# Designing an antibody Fv against Photobacterium methionine sulfoxide reductase A

The target is methionine sulfoxide reductase A from Photobacterium, possibly one domain of it: MSLKIKCEHMELTDLIKAVVSDYIEKMMVIDPEFKHLHVDIIKEDTGYAVDLNMDTEVFHKVSAKAHNVNLEECIKEAFFHFEKVVEKKAAHQ

The starting binder is an antibody Fv: VH: QVQLQESGPGLVKPSETLSLTCAVSGYSISGGLLWGWIRQPPGKGLEWIGSISHNGKTQYNPSLKSRVTISVDTSKNQFSLKLSSVTAADTAVYYCAGIRFLTRDFPNWGQGTLVTVSS VL: QSVLTQPPSVSAAPGQKVTISCSGSSSNIGRYGVSWYQQLPGTAPKKLIYDNSRRASGIPDRFSGSKSGTSATLGITGLQTGDEADYYCGTLDSSLNNVFGGGTKLEIK

This is the structural model for those sequences.
């Protein structure tokens, strides 16, 4: 799997890498053959935006995004939204 | 609606293997859920046994790991539990369940099936 | 002994409120989200709360969840006789194993 984390208007810290890595570890259980996962984190005037874009063998292209004033909550919401998208794609296979 | 139904023998002799199957309907087993087994001895609490992904990747409760095998059959939309070398301590209601892959909570449970270990 | 500690029982009258605690450690509750399950007599558990405070679909807002440090709390207000059940907390340990509390019997008197 190829992972890219990009931060705009803020630093990519070890804490961010650790938080994202915990979610990726859990995702790998259901789709271990991820081609790419891009995580884009942007500091905005009144909070953060997180965009997730994944290209996988099982679920193909999946994207999710979130906005929140709290960074950790924003990352969590983006991954929870991604979880819902994956669940919906699987509901009729 | 995701529906889960346990099946298998309700009586198992000591030292033999407990074997259960969970049929999943209303949702593809190759979906975004993990699949798991939880048990509950009569009058006691819940004990997670283990889980499996549709790819066959397993995780087992360390206290049971040496005796547990969980398997998945995607063509039948089913997954299974085998627990070897049972004793009276393995008498319990066994539940199959769906597990959300990130939050790891249990949104869907079967009705449960009692398995008694007795001569 | 459960990794997560819950009181064995709590009781209250109809219309009152109760809280049920779930105590763990920095390696489980302190790190991972907590879920709560209701088990009515003779039935399978039902999810009430996940990720500390998010209600499952169809769960009324008189059920609430919270976490502080290494302890989680389920709150139930406006108690009804139908709330008499066993309640379990659950989370992950540091190896990503699912773990449950020992359960709390809620008695409505």
């Amino acid at each position: 799997m190829s992972l890219k984390i990009k931060c705009e208007h803020m630093e990519l810290t070890d804490l961010i890498k650790a938080v994202v890595s915990d979610y990726i570890e859990k995702m790998m259980v259901i789709d271990p053959e991820f081609k790419h996962l891009h995580v884009d984190i942007i500091k905005e005037d009144t909070g953060y935006a997180v965009d997730l874009n994944m290209d996988t063998e099982v679920f193909h292209k999946v994207s999710a995004k979130a906005h929140n004033v709290n960074l950790e909550e924003c990352i969590k919401e983006a991954f929870f939204h991604f979880e819902k998208v994956v669940e919906k794609k699987a509901a009729h296979q | 609606q995701v529906q889960l139904q346990e099946s298998g023998p309700g009586l198992v002799k000591p030292s033999e293997t407990l074997s259960l199957t969970c049929a999943v309907s209303g949702y593809s087993i190759s979906g975004g859920l993990l699949w798991g087994w939880i048990r509950q001895p009569p009058g006691k609490g819940l004990e997670w046994i283990g889980s499996i992904s549709h790819n066959g990747k397993t995780q087992y409760n360390p206290s049971l790991k040496s005796r547990v095998t969980i398997s998945v059959d995607t063509s039948k939309n089913q997954f299974s539990l085998k627990l070897s070398s049972v004793t009276a301590a393995d008498t319990a209601v066994y539940y199959c369940a769906g597990i959300r892959f990130l939050t790891r909570d249990f949104p869907n449970w079967g009705q449960g099936t009692l398995v008694t270990v007795s001569s | 002994q459960s990794v997560l500690t819950q009181p064995p029982s709590v009781s209250a009258a109809p219309g009152q409120k109760v809280t049920i605690s779930c105590s763990g450690s920095s390696s489980n509750i302190g790190r991972y989200g907590v879920s709560w399950y209701q088990q009515l007599p003779g039935t399978a558990p039902k999810k009430l709360i996940y990720d500390n405070s998010r209600r499952a679909s169809g769960i009324p807002d008189r059920f609430s969840g919270s976490k502080s440090g290494t302890s989680a709390t389920l709150g139930i207000t406006g108690l009804q006789t139908g709330d008499e059940a066993d309640y379990y907390c659950g989370t992950l340990d540091s190896s990503l194993n699912n773990v449950f509390g020992g359960g709390t019997k809620l008695e409505i008197k």

The site is mostly helical, spanning target D22 to F34 and E73 to A91. Heavy-chain CDR-H3 lies against hydrophobic side chains from both stretches, while light-chain CDR-L2 pairs with the charges of target E73 and K76. Numbering runs sequentially along each chain.

All structures and binding outcomes here are computational predictions, and none has been measured. Each candidate is built on and compared with the template, the best design so far.

## The heavy-chain loops

Problem: Heavy-chain S28 only grazes target A90 and Q93. What does the edit S28V do?

Solution: The candidate scores level with the template, which stays. V28 makes a backbone-to-backbone hydrogen bond with target A90, but with no apparent benefit.

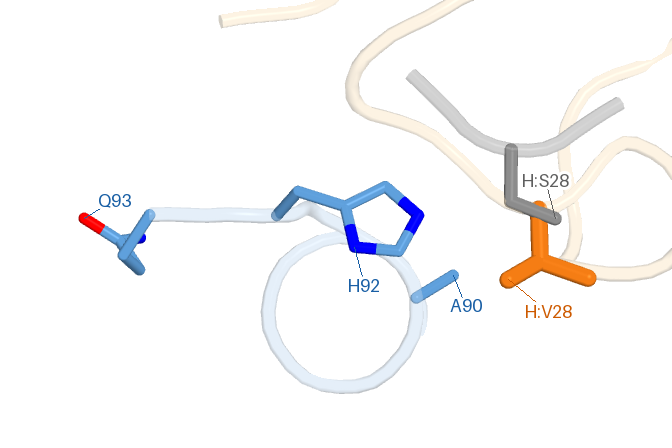
Heavy-chain S28V near target A90, H92 and Q93, with the old side chain gray, the new one orange and target residues blue. The close-ups each come from a single predicted structure, whose polar contacts are dashed; only those that persist from model to model count as bonds in the text.

Problem: Heavy-chain R100 rests on target E83 and forms salt bridges with E83 and E87. What follows from R100V?

Solution: The candidate is a far poorer predicted binder and is dropped. It cannot be placed on the target with confidence. The lost charge may matter, or a branched valine may distort CDR-H3; this candidate cannot distinguish the two.

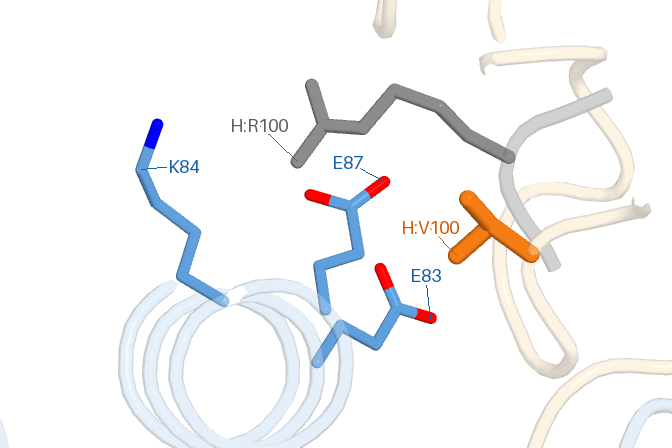
Heavy-chain R100V beside target E83, K84 and E87.

Problem: Heavy-chain H54 makes slight contact with target I30 and V58. How does H54F compare?

Solution: Predicted affinity is about the same, and the template stands. F54 does settle against both residues, so added packing need not bring a gain.

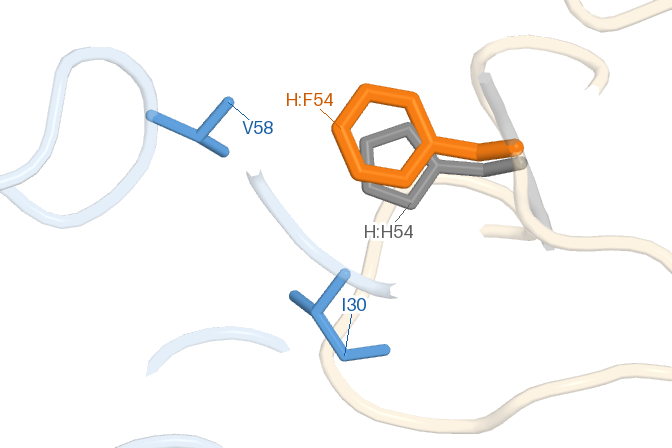
Heavy-chain H54F with target I30 and V58.

Problem: What if the same histidine, at the fringe of target I30 and V58, takes the edit H54I?

Solution: Again the modelled interaction hardly changes, and the edit is left behind. I54 has no consistent target contact, and heavy-chain Y27 leaves target A91. Position 54 appears to contribute little.

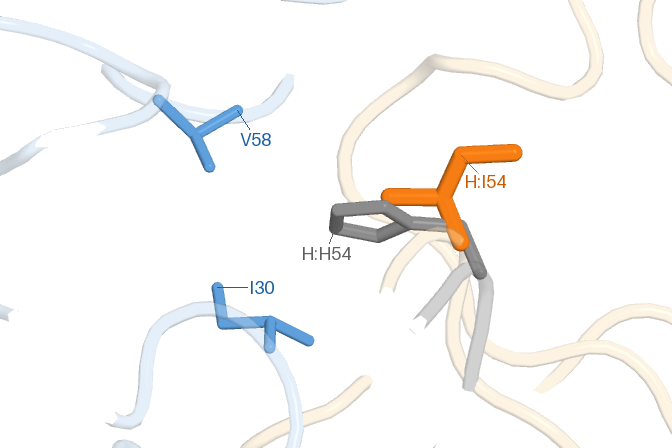
Heavy-chain H54I with target I30 and V58.

Problem: Heavy-chain S28 still just reaches target A90 and Q93. Does the polar edit S28N make a difference?

Solution: It is computed to be neutral, so serine stays. N28 brushes the same residues, suggesting a tolerant position at the rim.

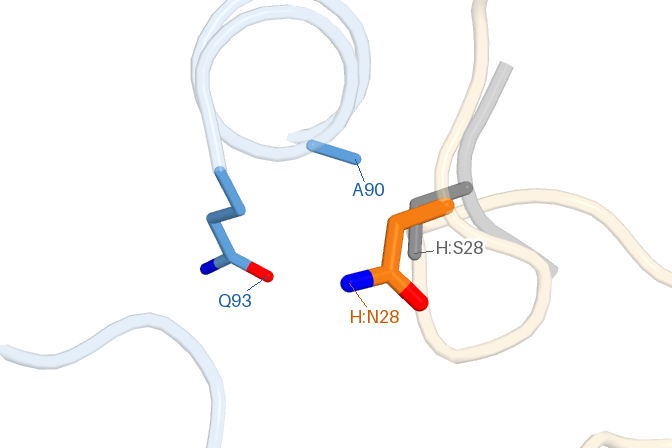
Heavy-chain S28N near target A90 and Q93.

## Position 32 in CDR-L1 and CDR-H1

Problem: Light-chain Y32 scarcely meets target K26. What is expected of Y32W?

Solution: The edit is expected to enhance affinity and enters the template. W32 lies against target D22 and K26, and light-chain R54 gains a salt bridge with target E77. The broader indole ring probably covers more of the helix, including the lysine's nonpolar stem.

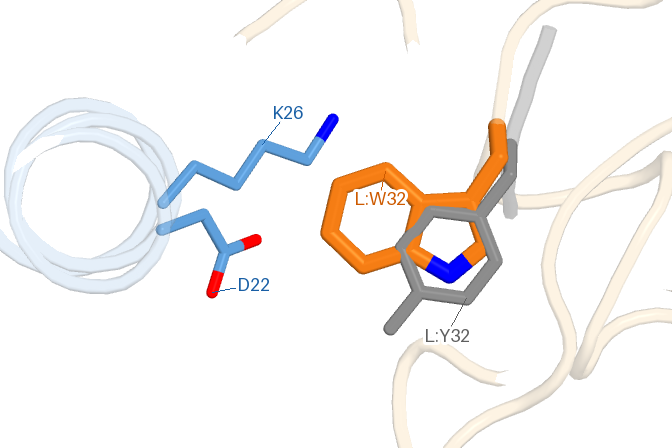
Light-chain Y32W beside target D22 and K26.

Problem: Heavy-chain G32 lies just within reach of target I30, F59, V86 and A90. What happens with G32V?

Solution: The modelled interaction gets stronger, and this becomes the template. V32 packs against all of those residues and target E87, probably filling a hydrophobic hollow that glycine leaves empty.

Nearby contacts shift too. Heavy-chain N55 and K57 gain hydrogen bonds to the backbone of target D31 and M28, respectively. Heavy-chain F101 reaches target F34 but loses its backbone hydrogen bond to target E83.

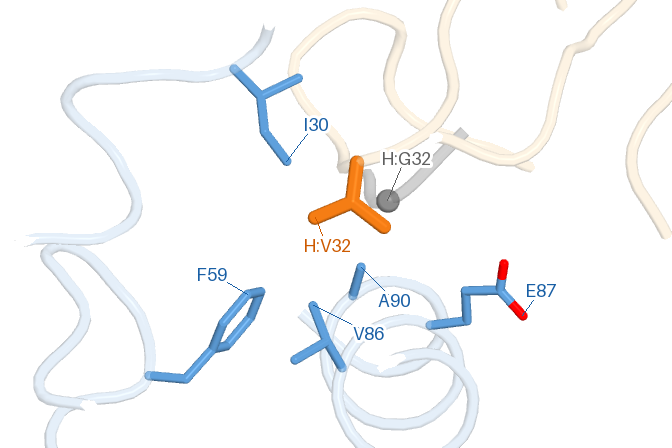
Heavy-chain G32V among target I30, F59, V86, E87 and A90.

## Backbone hydrogen bonds and acidic patches

Problem: Heavy-chain S53 hydrogen-bonds to the backbone of target V29, and light-chain L92 rests on target K26. How do S53Y and L92V fare together?

Solution: The candidate scores far below the template and is discarded. Y53 exchanges the hydrogen bond for packing on target V29 and I30, while V92 nearly loses target K26. Heavy-chain N55 and K57 also lose their bonds to target D31 and M28. The ring may push CDR-H2 out of position, though either edit could be responsible.

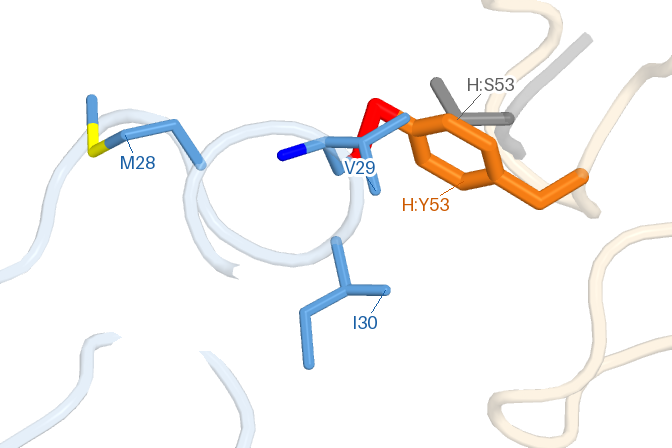
Heavy-chain S53Y beside target M28, V29 and I30.

Problem: Heavy-chain L33 has no regular target contact, while heavy-chain R100 forms salt bridges with target E83 and E87. What comes of combining L33F and R100G?

Solution: The pair is computed to be favorable, and both edits are carried forward. F33 packs on target E87, while G100 barely reaches either glutamate. Heavy-chain Y27 gains a hydrogen bond to the backbone of target E87, and heavy-chain F101 recovers its bond to target E83.

The arginine's salt bridges are thus dispensable in this setting. Glycine may permit a loop shape that valine hinders, or make room for F33, but neither edit can be credited alone.

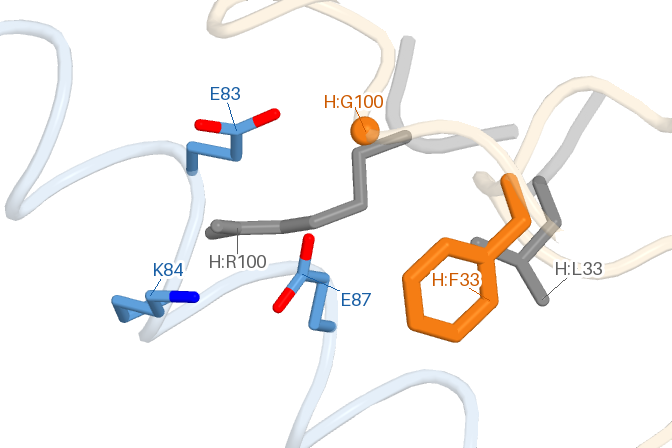
Heavy-chain R100G and L33F beside target E83, K84 and E87.

Problem: Light-chain R31 forms a salt bridge with target D22. What is the effect of R31S?

Solution: It is expected to reduce affinity, so arginine stays. S31 makes no lasting target contact, and light-chain W32 slips off target D22. The arginine seems to supply a complementary charge and help seat its neighbor.

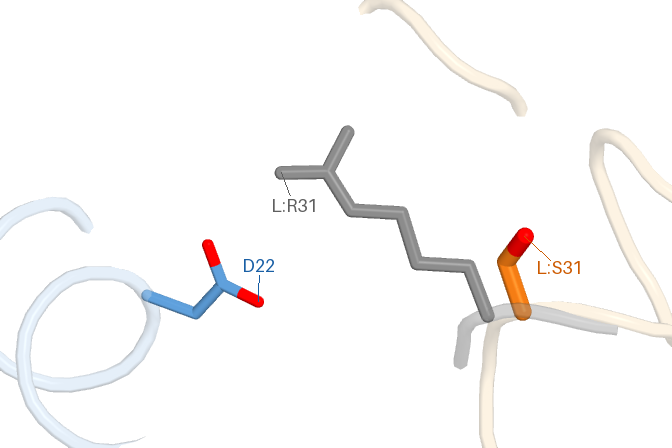
Light-chain R31S near target D22.

## Around target V29 and I30

Problem: Heavy-chain V32 packs against target I30, V86, E87 and A90, and heavy-chain F33 against target E87. Where do V32Y and F33H together leave the design?

Solution: This is a poorer predicted binder, and the template is unchanged. Y32 keeps target V86 but otherwise moves to target T56, V58 and F59, while H33 only skims target E87. Heavy-chain K57 loses its contacts with target M28 and V29. Tyrosine may be too large for the hollow, although the histidine could share the blame.

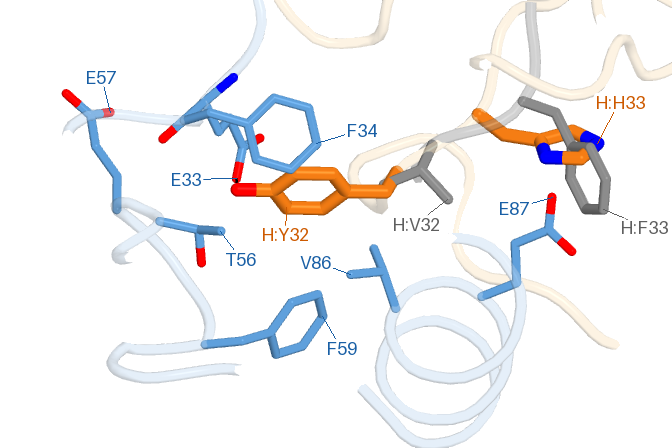
Heavy-chain V32Y and F33H with target E33, F34, T56, E57, F59, V86 and E87.

Problem: Heavy-chain S53 retains its hydrogen bond to the backbone of target V29. What does S53F do on its own?

Solution: The modelled interaction gets weaker, and serine is kept. F53 packs on target V29 and I30 but cannot supply the hydrogen bond. Heavy-chain V32 loses target I30, L34 loses target V29, and N55 loses its bond to target D31. As with tyrosine, a ring here seems to displace useful contacts.

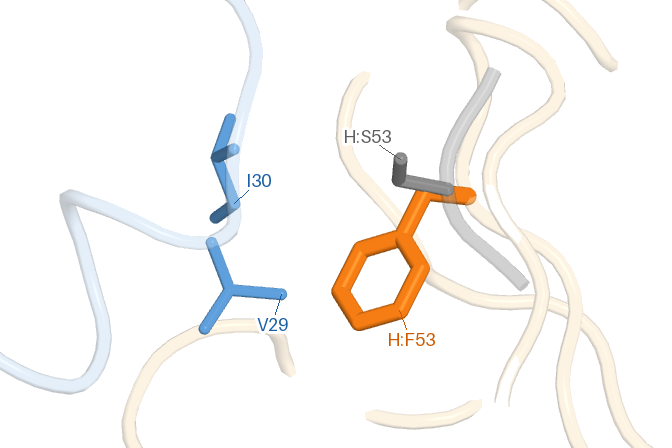
Heavy-chain S53F beside target V29 and I30.

Problem: Heavy-chain V32 sits among target I30, V86, E87 and A90. How does V32L, one carbon larger, compare?

Solution: The candidate scores below the template and is set aside. L32 keeps target I30 and V86 and adds E33, F34 and F59, but gives up E87 and A90. Taken with glycine and tyrosine, this suggests that a compact side chain best bridges target I30 and the helix carrying A90.

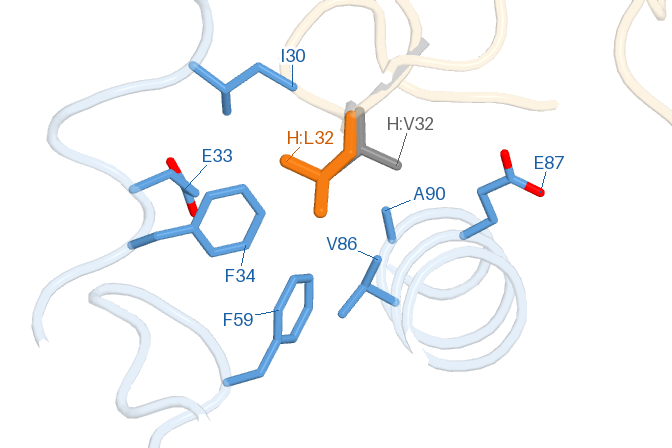
Heavy-chain V32L among target I30, E33, F34, F59, V86, E87 and A90.

## The hydrophobic center and its borders

Problem: Heavy-chain L102 packs against target Y23, M27, F79, F80 and E83, and its backbone hydrogen-bonds to target K26 and E83. Light-chain L96 rests on target E25. What do L102R and L96I do together?

Solution: The pair is computed to be strongly unfavorable and is not adopted. No reliable bound arrangement emerges. Burying arginine's charge in a largely nonpolar pocket is the likelier cause, but the edits are not tested separately.

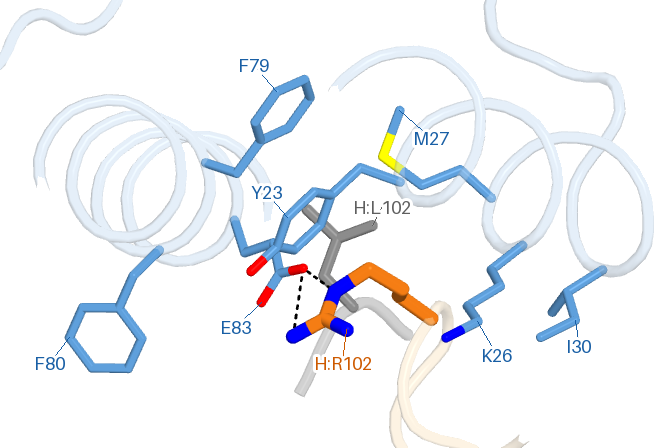
Heavy-chain L102R with target Y23, K26, M27, I30, F79, F80 and E83.

Problem: Heavy-chain L34 lies against target V29. What does L34V bring?

Solution: The edit is expected to reduce affinity, so leucine remains. V34 loses target V29 and merely brushes I30. Heavy-chain V32 also loses target E87 and A90, although heavy-chain F33 picks up A90. Leucine's reach probably helps hold CDR-H1 in place.

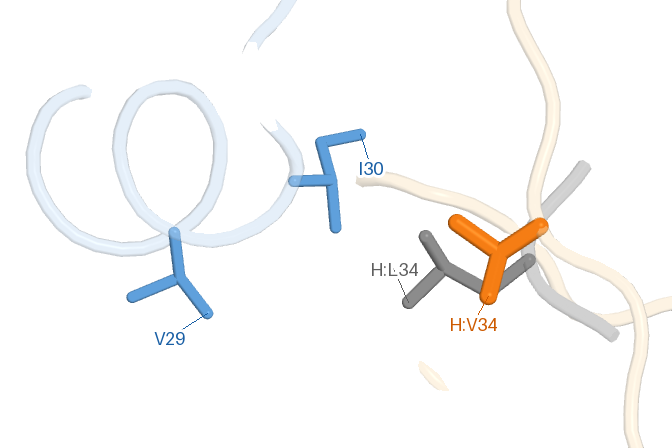
Heavy-chain L34V near target V29 and I30.

Problem: Heavy-chain F101 packs against target I30, F34, E83 and V86, with a backbone hydrogen bond to E83. What is the result of F101I?

Solution: The modelled interaction gets much weaker, and the template is retained. I101 keeps the hydrogen bond but packs only on target I30. Heavy-chain V32 loses target I30 and A90, and heavy-chain Y27 its bond to target E87. Hydrophobicity alone seems insufficient: the pocket appears to need the ring's size and shape.

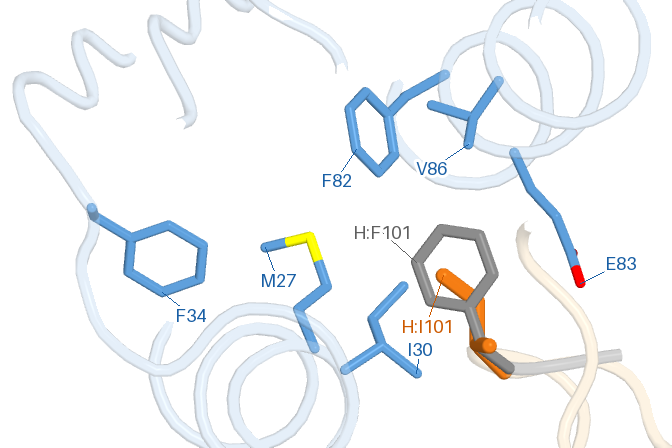
Heavy-chain F101I among target M27, I30, F34, F82, E83 and V86.

## What the target wants from a binder

The best design carries light-chain Y32W and heavy-chain G32V, L33F and R100G. It is a far better predicted binder than the start, and its interface is modelled with confidence.

Its sequence is: VH: QVQLQESGPGLVKPSETLSLTCAVSGYSISGVFLWGWIRQPPGKGLEWIGSISHNGKTQYNPSLKSRVTISVDTSKNQFSLKLSSVTAADTAVYYCAGIGFLTRDFPNWGQGTLVTVSS VL: QSVLTQPPSVSAAPGQKVTISCSGSSSNIGRWGVSWYQQLPGTAPKKLIYDNSRRASGIPDRFSGSKSGTSATLGITGLQTGDEADYYCGTLDSSLNNVFGGGTKLEIK

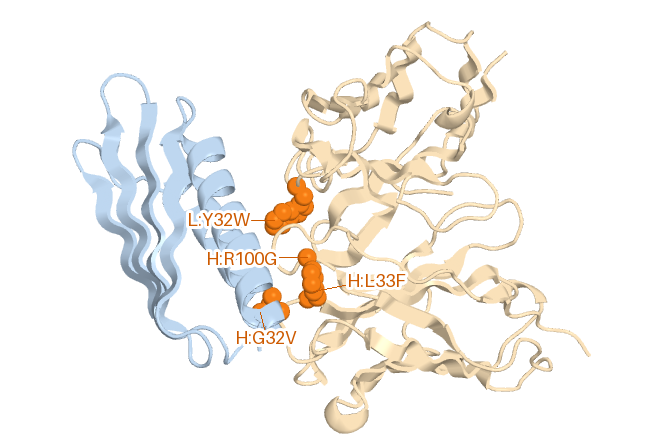
The final complex, with the target pale blue, the binder pale orange and side chains that differ from the start as orange spheres.

The predictions favor a hydrophobic CDR-H3 tip, with an aromatic ring at heavy-chain 101 against target I30, F34 and V86, and leucine at 102 against target Y23, M27, F79 and F80. Beside it, they favor a compact valine at heavy-chain 32, leucine at 34, and a small hydrogen-bonding serine at 53. Heavy-chain F33 and G100 are supported only as a pair.

On the light chain, they favor tryptophan at 32 over target D22 and K26, with arginine at 31 pairing with that aspartate. Light-chain D51 and R54 keep their salt bridges but are never varied. Heavy-chain 28 and 54 tolerate the edits tried without gain.

The predictions argue against rings at heavy-chain 53, side chains larger than valine at 32, smaller ones at 34 or 101, valine at 100 and, less certainly, a charge at 102. Added packing is favored where it fills a gap while preserving the surrounding fit.